# Mutations in an antibody Fv modelled against a LytR/AlgR family response regulator

The starting design is an antibody Fv that sits across the strands and neighbouring loops of a LytR/AlgR family response regulator transcription factor from Flavobacterium. The target sequence may represent one domain of that protein.

Target: MCKSGPKHYKIALSDILYIEGLRDYIRIHTNDEKIMALENMKDILEKLPNQFIRIHRSYIIPKDKIKVIDGNQILMKSGNALPIGETYKKLVSEWLV

Starting design: VH: QVQLVQSGAEVKKPGSSVKVSCKASGGSSRYDLYSWVRQAPGQGLEWMGWILTGTGDTNYAQKFQGRVIITADESSNTAYMELNSLKSEDTAVYYCAKEVTIFRRVGGKKERDHIYIWGQGTMVTVSS VL: DIVLTQTPLSLPVSLGDQASISCRSSQSPNRLSDNIYLHWYLQKPGQSPKLLIYKVSRRASGVPDRFSGSGSGTDFTLKISRVEAEDLGVYFCSQLSFYLIWTFGAGTKLELK

Structure prediction before any mutation:
Amino acid sequence: MCKSGPKHYKIALSDILYIEGLRDYIRIHTNDEKIMALENMKDILEKLPNQFIRIHRSYIIPKDKIKVIDGNQILMKSGNALPIGETYKKLVSEWLV
Amino acid sequence: QVQLVQSGAEVKKPGSSVKVSCKASGGSSRYDLYSWVRQAPGQGLEWMGWILTGTGDTNYAQKFQGRVIITADESSNTAYMELNSLKSEDTAVYYCAKEVTIFRRVGGKKERDHIYIWGQGTMVTVSS
Amino acid sequence: DIVLTQTPLSLPVSLGDQASISCRSSQSPNRLSDNIYLHWYLQKPGQSPKLLIYKVSRRASGVPDRFSGSGSGTDFTLKISRVEAEDLGVYFCSQLSFYLIWTFGAGTKLELK
């Protein structure tokens, strides 16, 4: 189920490139803009559909936009290279099987 | 324990600009949210915008878009609000506010809440 | 954007009265999180707003227990069980949206009859 953001920001889930955690704030990176919200990474992940996976304490990505997994990083189709957190490596490897 | 101290009152002519400072004493973190709110004499509170330090992201209320610039100097724990092209209608008290995290223990459980603390306000008078 | 409508705008009272102030939001301030950042402030002349109630019903430190907040959905209420002279002033509700947009009610002036 695709949920857009609040009325002021209508964010299609397909437009999300990745979500960045900034303590008690998140920055939602889209093709066109970066959107700040008061939310933590655990709570936003619970509201997102299963194609979103947490790869780092500070990063959530949509699986369908992964280009390459290279050692300790994931290269996104957009060109962003995002680190895999040490405690997330097992989760990421299990998803790849 | 965090205190916000704003710069002193200013008298300005129409068409000029004002820049108000807001220095935080203590409570610094990597990402601090500062908001600016104004209140014209006898009127309500009006949010102007915010800055998140650490990233430099800003968001301005539509009414002030194009006239307001909010900045911060992380080394001095100071936020700034600059309002350009002043009119007499801009005569107001300008408040800074900083989001702070507070913690409560309820039966051994730690709860985490977010509130704003406020500066003392800065009177800006715009008159010819 | 969420609009907050306070009623009444003026509330004349006698000392010792119970007072009740309503804040209605134009849409539920529901969020992706379960937190509702609806707050109540008291502002006295020449002063910055002072936080009384945060997150609908939580009293700020040092606020007397005669102040209580309640509500859900779009309807929120601040109650003062016995008004004292120090309680006179203008009361504002506010809310902070998921996207960090901060809005305020127009205020309610609590004043002596």
């Amino acid at each position: 189920m695709c949920k857009s953001g609040p009325k002021h920001y209508k964010i299609a889930l397909s437009d999300i490139l990745y979500i960045e955690g900034l303590r008690d704030y998140i920055r939602i990176h889209t093709n066109d803009e970066k959107i700040m919200a008061l939310e933590n990474m655990k709570d936003i992940l619970e509201k997102l559909p299963n194609q979103f996976i947490r790869i780092h304490r500070s990063y959530i990505i949509p699986k369908d936009k992964i280009k390459v997994i290279d050692g300790n990083q994931i290269l996104m189709k957009s060109g962003n290279a995002l680190p895999i957190g040490e405690t997330y490596k097992k989760l990421v490897s299990e998803w790849l099987v | 324990q965090v205190q916000l101290v704003q710069s002193g009152a200013e008298v300005k002519k129409p068409g000029s600009s004002v820049k108000v400072s807001c220095k935080a004493s203590g409570g610094s973190s990597r990402y601090d949210l500062y908001s600016w709110v104004r209140q014209a004499p006898g009127q309500g509170l009006e949010w102007m915008g915010w800055i998140l330090t650490g990233t430099g992201d800003t968001n301005y209320a539509q009414k002030f878009q194009g006239r307001v610039i909010i900045t911060a100097d992380e080394s001095s724990n100071t936020a700034y609000m600059e309002l350009n092209s002043l009119k007499s209608e801009d005569t107001a008290v300008y408040y800074c506010a900083k989001e702070v995290t507070i913690f409560r223990r309820v039966g051994g459980k730690k709860e985490r809440d977010h509130i704003y603390i406020w500066g003392q306000g800065t009177m800006v008078t715009v008159s010819s | 954007d969420i609009v907050l409508t306070q009623t009444p705008l003026s509330l004349p009272v006698s000392l010792g009265d119970q007072a009740s102030i309503s804040c209605r939001s134009s849409q539920s301030p529901n969020r992706l999180s379960d937190n509702i950042y609806l707050h109540w402030y008291l502002q006295k002349p020449g002063q910055s707003p002072k936080l009384l109630i945060y997150k609908v019903s939580r009293r700020a430190s040092g606020v007397p227990d005669r102040f209580s907040g309640s509500g859900s959905g779009t309807d929120f209420t601040l109650k003062i069980s016995r008004v004292e002279a120090e309680d006179l002033g203008v009361y504002f509700c506010s809310q902070l949206s998921f996207y960090l947009i901060w809005t305020f009610g127009a205020g309610t002036k609590l004043e002596l009859k």

Every structure and binding outcome here comes from computation, with no experiment behind it. Residues are numbered sequentially along each chain, not by an antibody convention.

The centre of the interface is largely hydrophobic. Heavy-chain L33, W50 and L52 and light-chain Y37 and L100 together cover target Y25, M36, A37 and L38. On one side, heavy-chain D57 and R112 form salt bridges with target R27 and D24, respectively. On the other, light-chain F98 makes a backbone hydrogen bond with target L38, and light-chain Y99 rests on target Y9, I11 and I35.

## Heavy-chain L33→T / light-chain Y37→P

Heavy-chain L33 lies against target Y25, and light-chain Y37 against target L38. With both replaced, the variant ranks far lower than the starting design. The threonine hydrogen-bonds to target Y25, but the proline makes no lasting contact. One polar bond probably cannot repay the lost packing, and proline may also distort its loop.

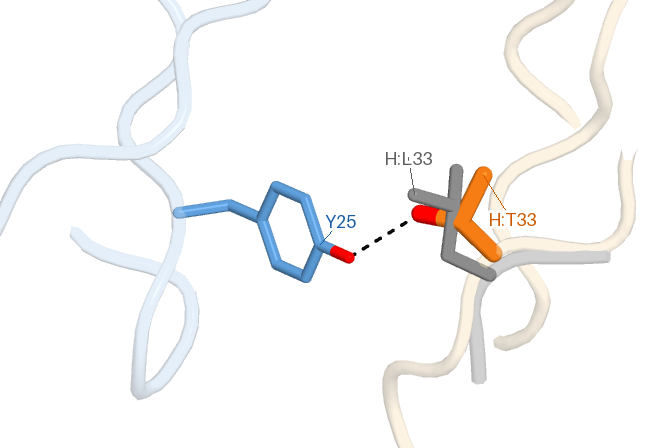
Heavy-chain L33→T beside target Y25, with the old side chain in gray, the new one in orange and target residues in blue. Only one of the repeated predictions is pictured each time, with dashes for its possible hydrogen bonds; the description keeps to bonds found in a majority of the models.

## Heavy-chain F103→Y

Heavy-chain F103, in CDR-H3, has no stable contact with the target. The mutation is predicted to be tolerated, without benefit, and is not kept. Tyrosine is no more engaged, so its hydroxyl presumably has nothing to contribute.

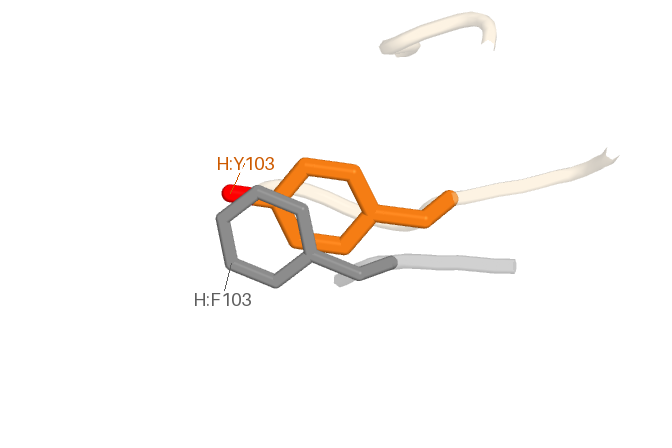
Heavy-chain F103→Y, with no target residue near enough to be drawn.

## Heavy-chain T101→N / R112→Y and light-chain Y37→K / F98→L

Heavy-chain T101 grazes target D24, while heavy-chain R112 pairs with that aspartate near the like-charged target R23. Light-chain Y37 covers target L38, and light-chain F98 meets target A37 and E39. The modelled interface deteriorates.

The asparagine hydrogen-bonds to target D24, but the salt bridge is gone and the lysine scarcely reaches target L38. The leucine keeps the backbone bond while losing target E39. Any of these losses could outweigh the new bond.

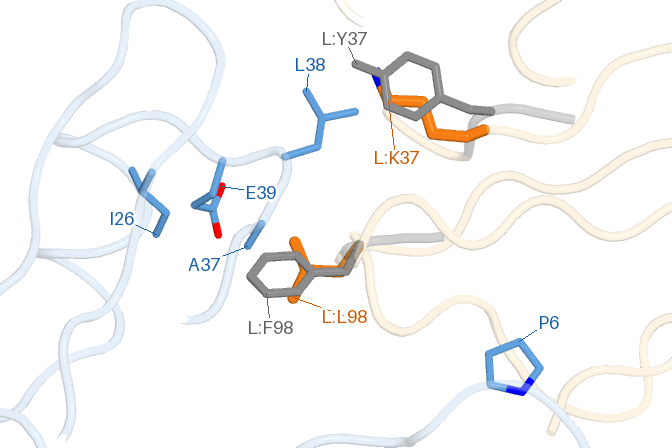
Light-chain F98→L / Y37→K with target P6, I26, A37, L38 and E39.

## Light-chain L32→N

In CDR-L1, light-chain L32 only brushes target E39 and K47. The variant ranks level with the starting design and is set aside. Asparagine settles against target K47, a peripheral contact that seems to add little.

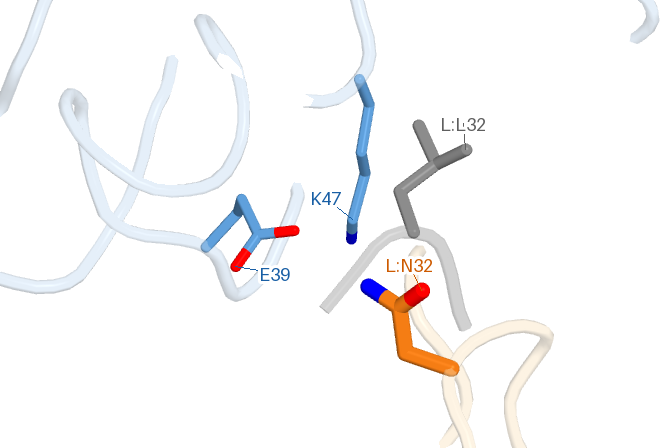
Light-chain L32→N near target E39 and K47, with the old binder laid onto the new pose.

## Light-chain L32→Q / S33→H

Both light-chain residues make glancing contact with target E39 and K47. By the model, binding is about as likely as before, and neither mutation is kept. Glutamine leans on target K47, histidine hydrogen-bonds to target E46, and heavy-chain E99 gains a salt bridge with target R23. The contacts do not explain why these additions bring no advantage.

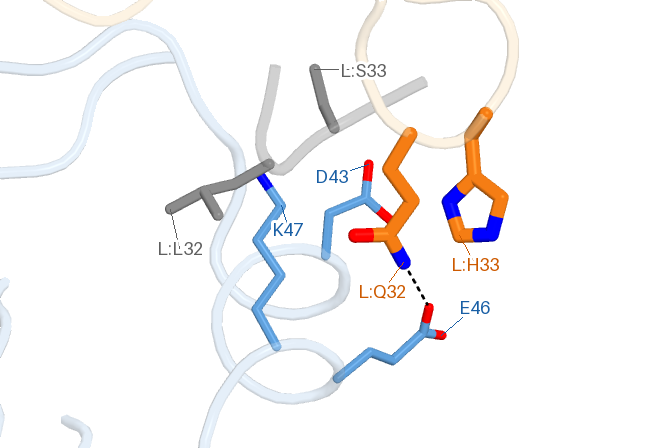
Light-chain L32→Q / S33→H near target D43, E46 and K47, with the old binder laid onto the new pose.

## Light-chain L32→I

This mutation swaps the leucine skimming target E39 and K47 for its β-branched isomer. The ranking is essentially unchanged, so the starting design stays. Isoleucine and light-chain L96 both reach target L38, and light-chain S33 hydrogen-bonds to target D43. Target L38 is already covered, which may limit the value of more packing there.

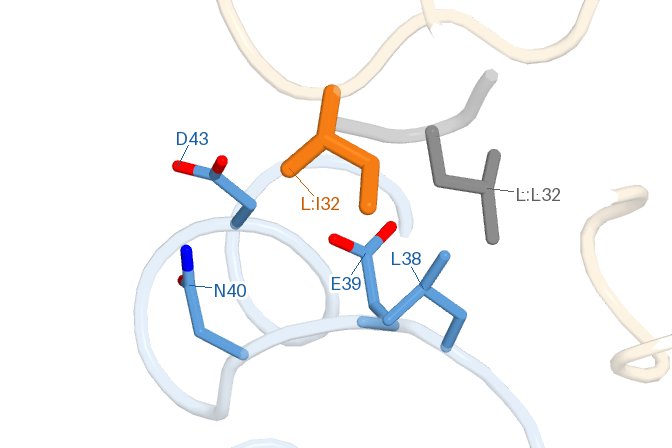
Light-chain L32→I near target L38, E39, N40 and D43, with the old binder laid onto the new pose.

## Light-chain Y99→L / I101→T

In CDR-L3, light-chain Y99 spans target Y9, I11 and I35, whereas light-chain I101 has no regular partner. The pair of mutations is computed to be unfavorable. Leucine no longer reaches target I11, and the adjacent light-chain F98 loses its backbone bond to target L38 and its contact with target E39. Removal of the aromatic ring is the likelier cause, though it is not tested alone.

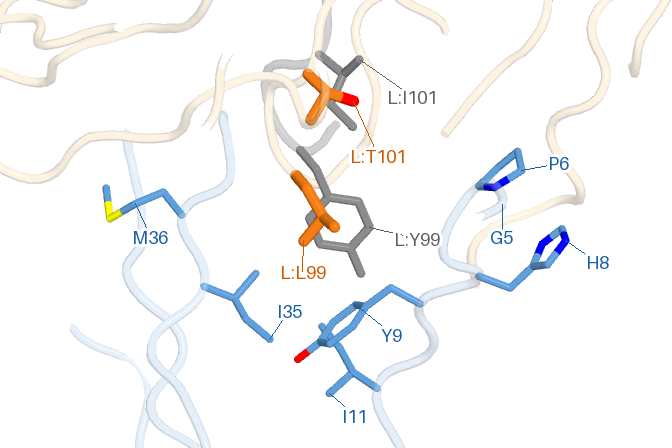
Light-chain Y99→L / I101→T among target residues including P6, Y9, I11 and I35.

## Heavy-chain Y31→D and light-chain S33→R / F98→W / I101→T

Heavy-chain Y31 rests on target L22 and R23, and light-chain F98 on target A37 and E39. Light-chain S33 grazes target E39 and K47, while light-chain I101 is unengaged. The combination is predicted to be tolerated but does not displace the starting design.

The pose shifts, and tryptophan spreads over target S4, G5, I11, I28 and A37 with the backbone bond intact. The aspartate makes a backbone hydrogen bond to target R23. Heavy-chain packing on target L22 and Y25 is reduced, which may cancel the gains.

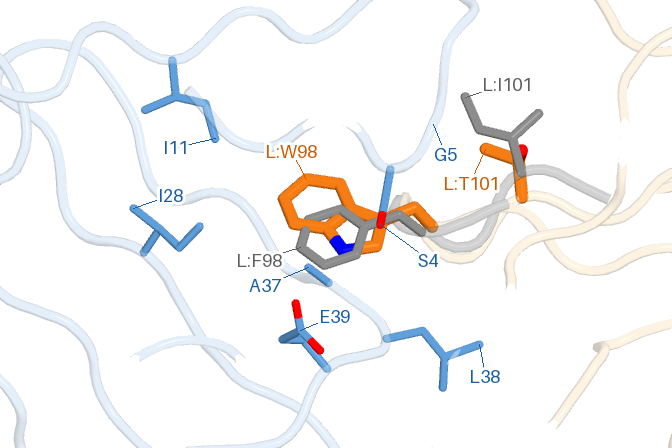
Light-chain F98→W / I101→T among target residues including I11, I28, A37 and L38.

## Light-chain I101→V

Light-chain I101, which has no persistent target contact, is shortened by one carbon. The modelled interface is about as good as before, and isoleucine is retained. Valine touches target P6, in a loop near the N terminus, apparently to little effect.

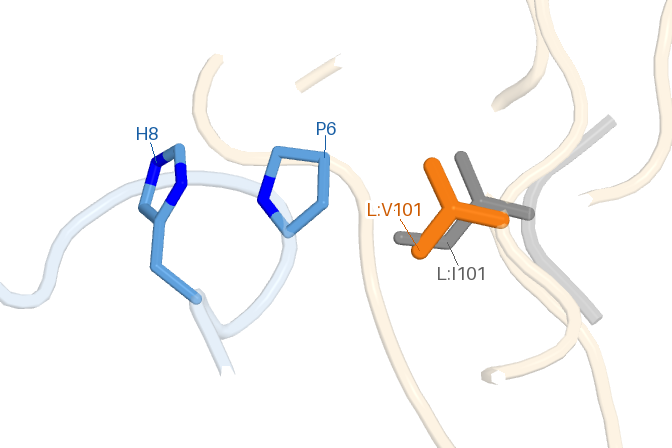
Light-chain I101→V with target P6 and H8.

## Heavy-chain L52→N / T55→M and light-chain R31→G / L32→F

In CDR-H2, heavy-chain L52 covers target Y25 and M36, and heavy-chain T55 meets target L22 and R27. Light-chain R31 has no firm contact, and light-chain L32 skims target E39 and K47. This variant is far less likely to bind, by the model.

No reliable pose emerges, so new contacts cannot be assigned. A polar asparagine in the hydrophobic centre is one plausible cause, but the four effects cannot be separated.

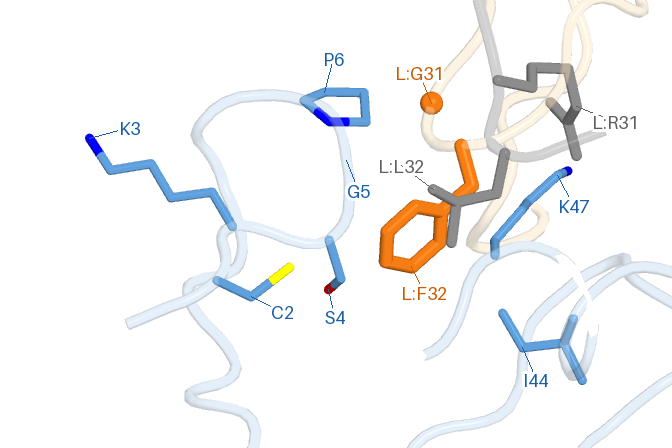
Light-chain L32→F / R31→G with target C2 to P6, I44 and K47.

## Heavy-chain R30→E / H114→K

Heavy-chain R30 makes no sustained contact, and heavy-chain H114 lies against target D24. The variant ranks higher and becomes the running best. Lysine keeps that packing and adds a salt bridge to target D24, while glutamate just reaches target R23. Light-chain F98 also gains target I44. Better charge matching with the target's R23–D24 loop is a reasonable explanation, to which either mutation may contribute.

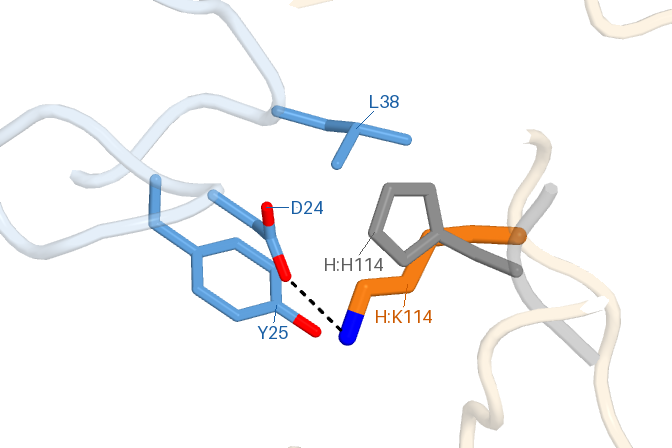
Heavy-chain H114→K with target D24, Y25 and L38.

## Heavy-chain Y31→W / T55→D and light-chain F98→Y / Y99→L

Heavy-chain Y31 and T55 together cover target L22, R23 and R27. Light-chain F98 now contacts target I28, A37, E39 and I44, and light-chain Y99 covers target Y9, I11 and I35 while hydrogen-bonding to the Y9 backbone. The changes are predicted to be severely damaging.

Tryptophan preserves the earlier contacts, and aspartate trades packing for a salt bridge with target R27. The new light-chain residues, however, lose target Y9, I28, E39 and I44. This poorer CDR-L3 fit may account for much of the decline.

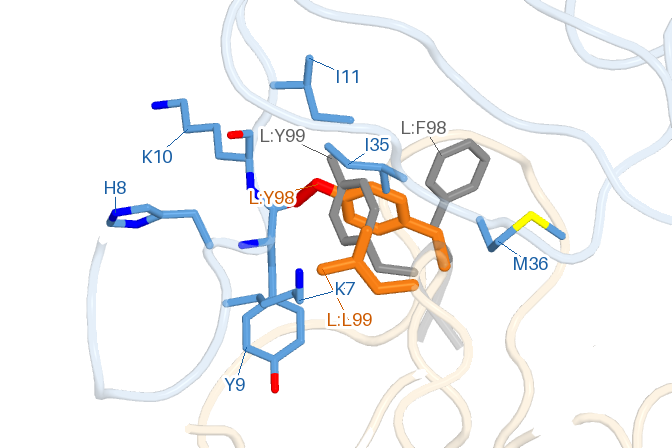
Light-chain F98→Y / Y99→L among target residues including H8, Y9, I11 and I35.

## Light-chain L32→F

In the running best, light-chain L32 has only a marginal contact with target K47. The modelled interface improves, and the mutation is carried forward. Phenylalanine reaches a hydrophobic patch formed by target I11, I44 and L48. Its larger ring probably buries surface that asparagine, glutamine and isoleucine did not. The earlier four-mutation variant containing it therefore probably suffered from its other changes or its different background.

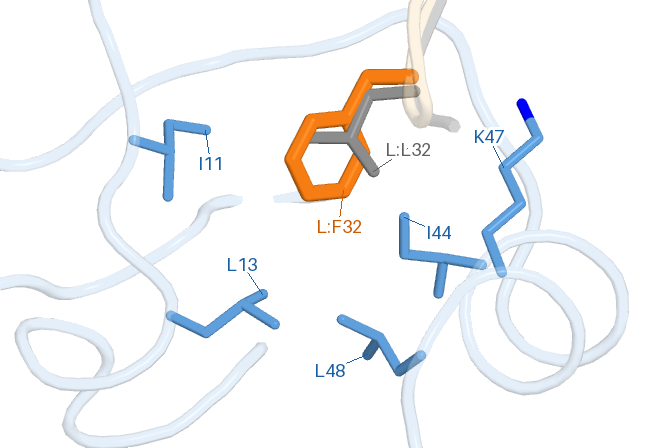
Light-chain L32→F with target I11, L13, I44, K47 and L48.

## Light-chain L100→M / I101→P

Light-chain L100 lies along target M36, A37 and L38, and light-chain I101 now touches target P6. The variant ranks far below the running best, and the model cannot place it with confidence. Because valine was tolerated at light-chain 101, proline's backbone constraint is a suspect, although replacing the central leucine may matter as much.

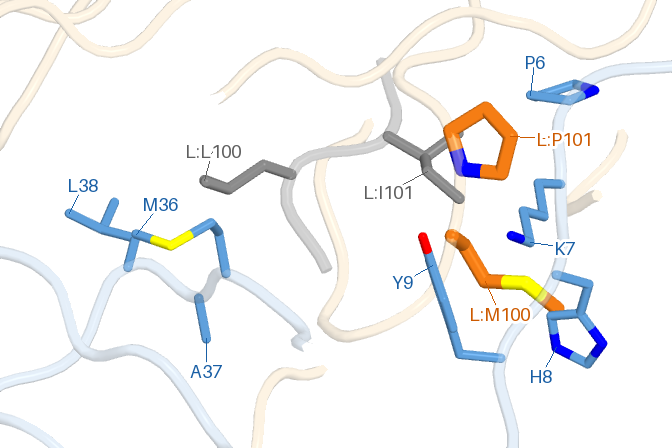
Light-chain L100→M / I101→P laid onto the earlier design's pose, near target P6 to Y9 and M36 to L38.

## Heavy-chain E99→L / K110→R / K114→H and light-chain Y99→W

Heavy-chain E99 hydrogen-bonds to target Y25, heavy-chain K110 has no stable partner, and heavy-chain K114 pairs with target D24. Light-chain Y99 covers target Y9, I11 and I35. Together the mutations are computed to be favorable, and all four enter the running best.

Leucine nestles against target Y25 and L38, while tryptophan adds target I28 and A37 to the tyrosine's contacts. The arginine remains unengaged. The restored histidine gives up the salt bridge, but heavy-chain T101 hydrogen-bonds to target D24, and light-chain F98 regains its backbone bond. Fuller hydrophobic burial is the likely benefit, though no single mutation can be credited.

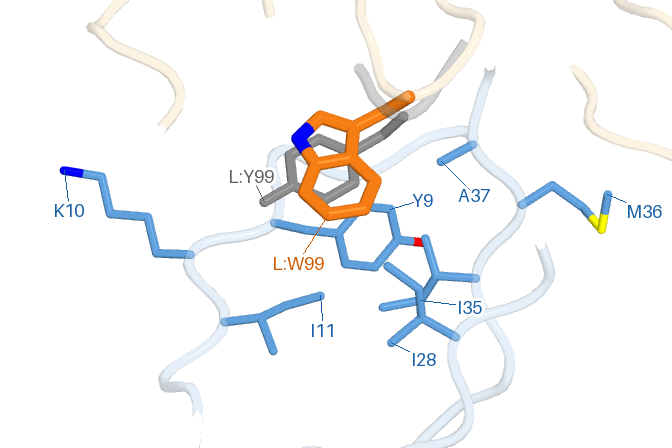
Light-chain Y99→W among target residues including Y9, I11, I28, I35 and A37.

## Light-chain D34→Y

Light-chain D34 forms a salt bridge with K47 on a target helix. By the model, the variant is less likely to bind, so aspartate stays. Tyrosine finds no lasting contact, and light-chain F32 and L96 lose target L13 and L38, respectively. The charge pair may help hold CDR-L1 where it can pack.

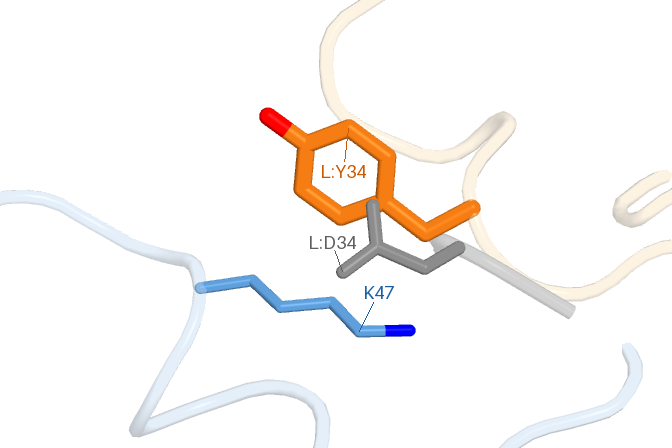
Light-chain D34→Y beside target K47.

## Heavy-chain Y31→Q and light-chain S33→R / F98→S / L100→P

Heavy-chain Y31 covers target L22, R23 and Y25, and light-chain S33 grazes target E39 and K47. Light-chain F98 and L100 together span target Y25, M36 to E39, and I44. The modelled interface deteriorates sharply.

Glutamine retains only target L22, proline only target L38, and serine only the backbone bond. The arginine hardly engages, and the salt bridge to target K47 disappears. The backbone bond seems insufficient once so much surrounding contact is removed.

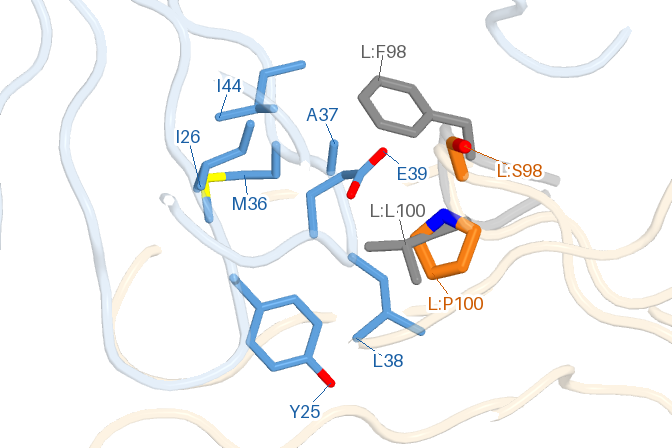
Light-chain F98→S / L100→P among target residues including Y25, M36, A37, L38 and I44.

## Heavy-chain W50→T / G56→R

Heavy-chain W50 presses on target M36, while heavy-chain G56 has no regular contact. This pair is predicted to be damaging and is not adopted. Neither new residue engages the target, and packing on target D24, A37 and L38 thins elsewhere. The tryptophan may both cover the methionine and support neighbouring loops, although losing glycine's flexibility could also contribute.

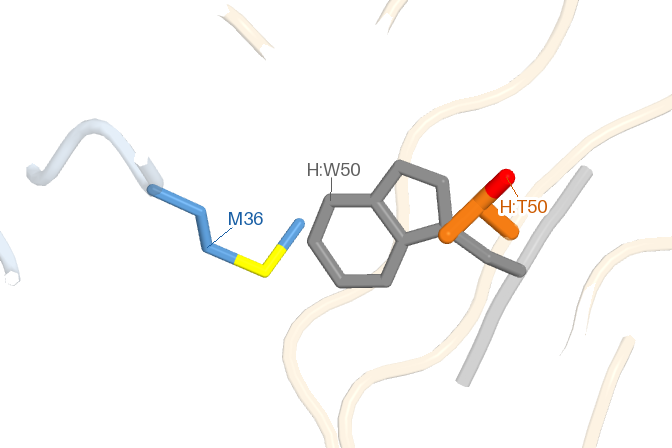
Heavy-chain W50→T beside target M36.

## The final design and what the predictions favor

The overall best design carries heavy-chain R30→E / E99→L / K110→R and light-chain L32→F / Y99→W, with heavy-chain 114 back at histidine. It ranks far higher than the start, and its interface is predicted with confidence.

Final design: VH: QVQLVQSGAEVKKPGSSVKVSCKASGGSSEYDLYSWVRQAPGQGLEWMGWILTGTGDTNYAQKFQGRVIITADESSNTAYMELNSLKSEDTAVYYCAKLVTIFRRVGGKRERDHIYIWGQGTMVTVSS VL: DIVLTQTPLSLPVSLGDQASISCRSSQSPNRFSDNIYLHWYLQKPGQSPKLLIYKVSRRASGVPDRFSGSGSGTDFTLKISRVEAEDLGVYFCSQLSFWLIWTFGAGTKLELK

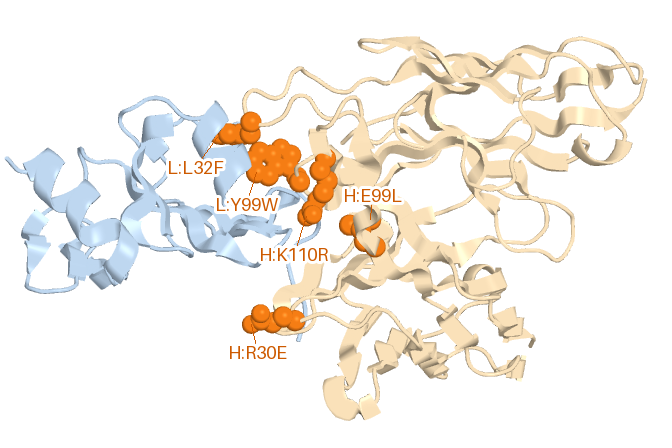
The final complex, with the target in pale blue, the binder in pale orange and side chains that differ from the start as orange spheres.

The predictions favor hydrophobic cover over target Y25, M36, A37 and L38, supplied by heavy-chain L33, W50, L52 and L99 and light-chain Y37 and L100. Aromatic side chains extend that cover: light-chain W99 over target Y9, I11, I28 and I35, light-chain F32 over target L13, I44 and L48, and light-chain F98 beside its backbone bond to target L38. Of the gains, only light-chain L32→F is isolated by a single mutation.

At the rim, the predictions favor complementary charges. Heavy-chain E30 and D57 face target R23 and R27, heavy-chain R112 faces target D24, and light-chain D34 faces target K47.

They disfavor removing the acid at light-chain 34, as well as combinations that put proline in the light-chain contact loops or exchange the aromatics at heavy-chain 50 and light-chain 37, 98 and 99 for smaller or nonaromatic residues. Polar substitutions at light-chain 32 and 33 and conservative changes at unengaged positions bring no evident predicted benefit.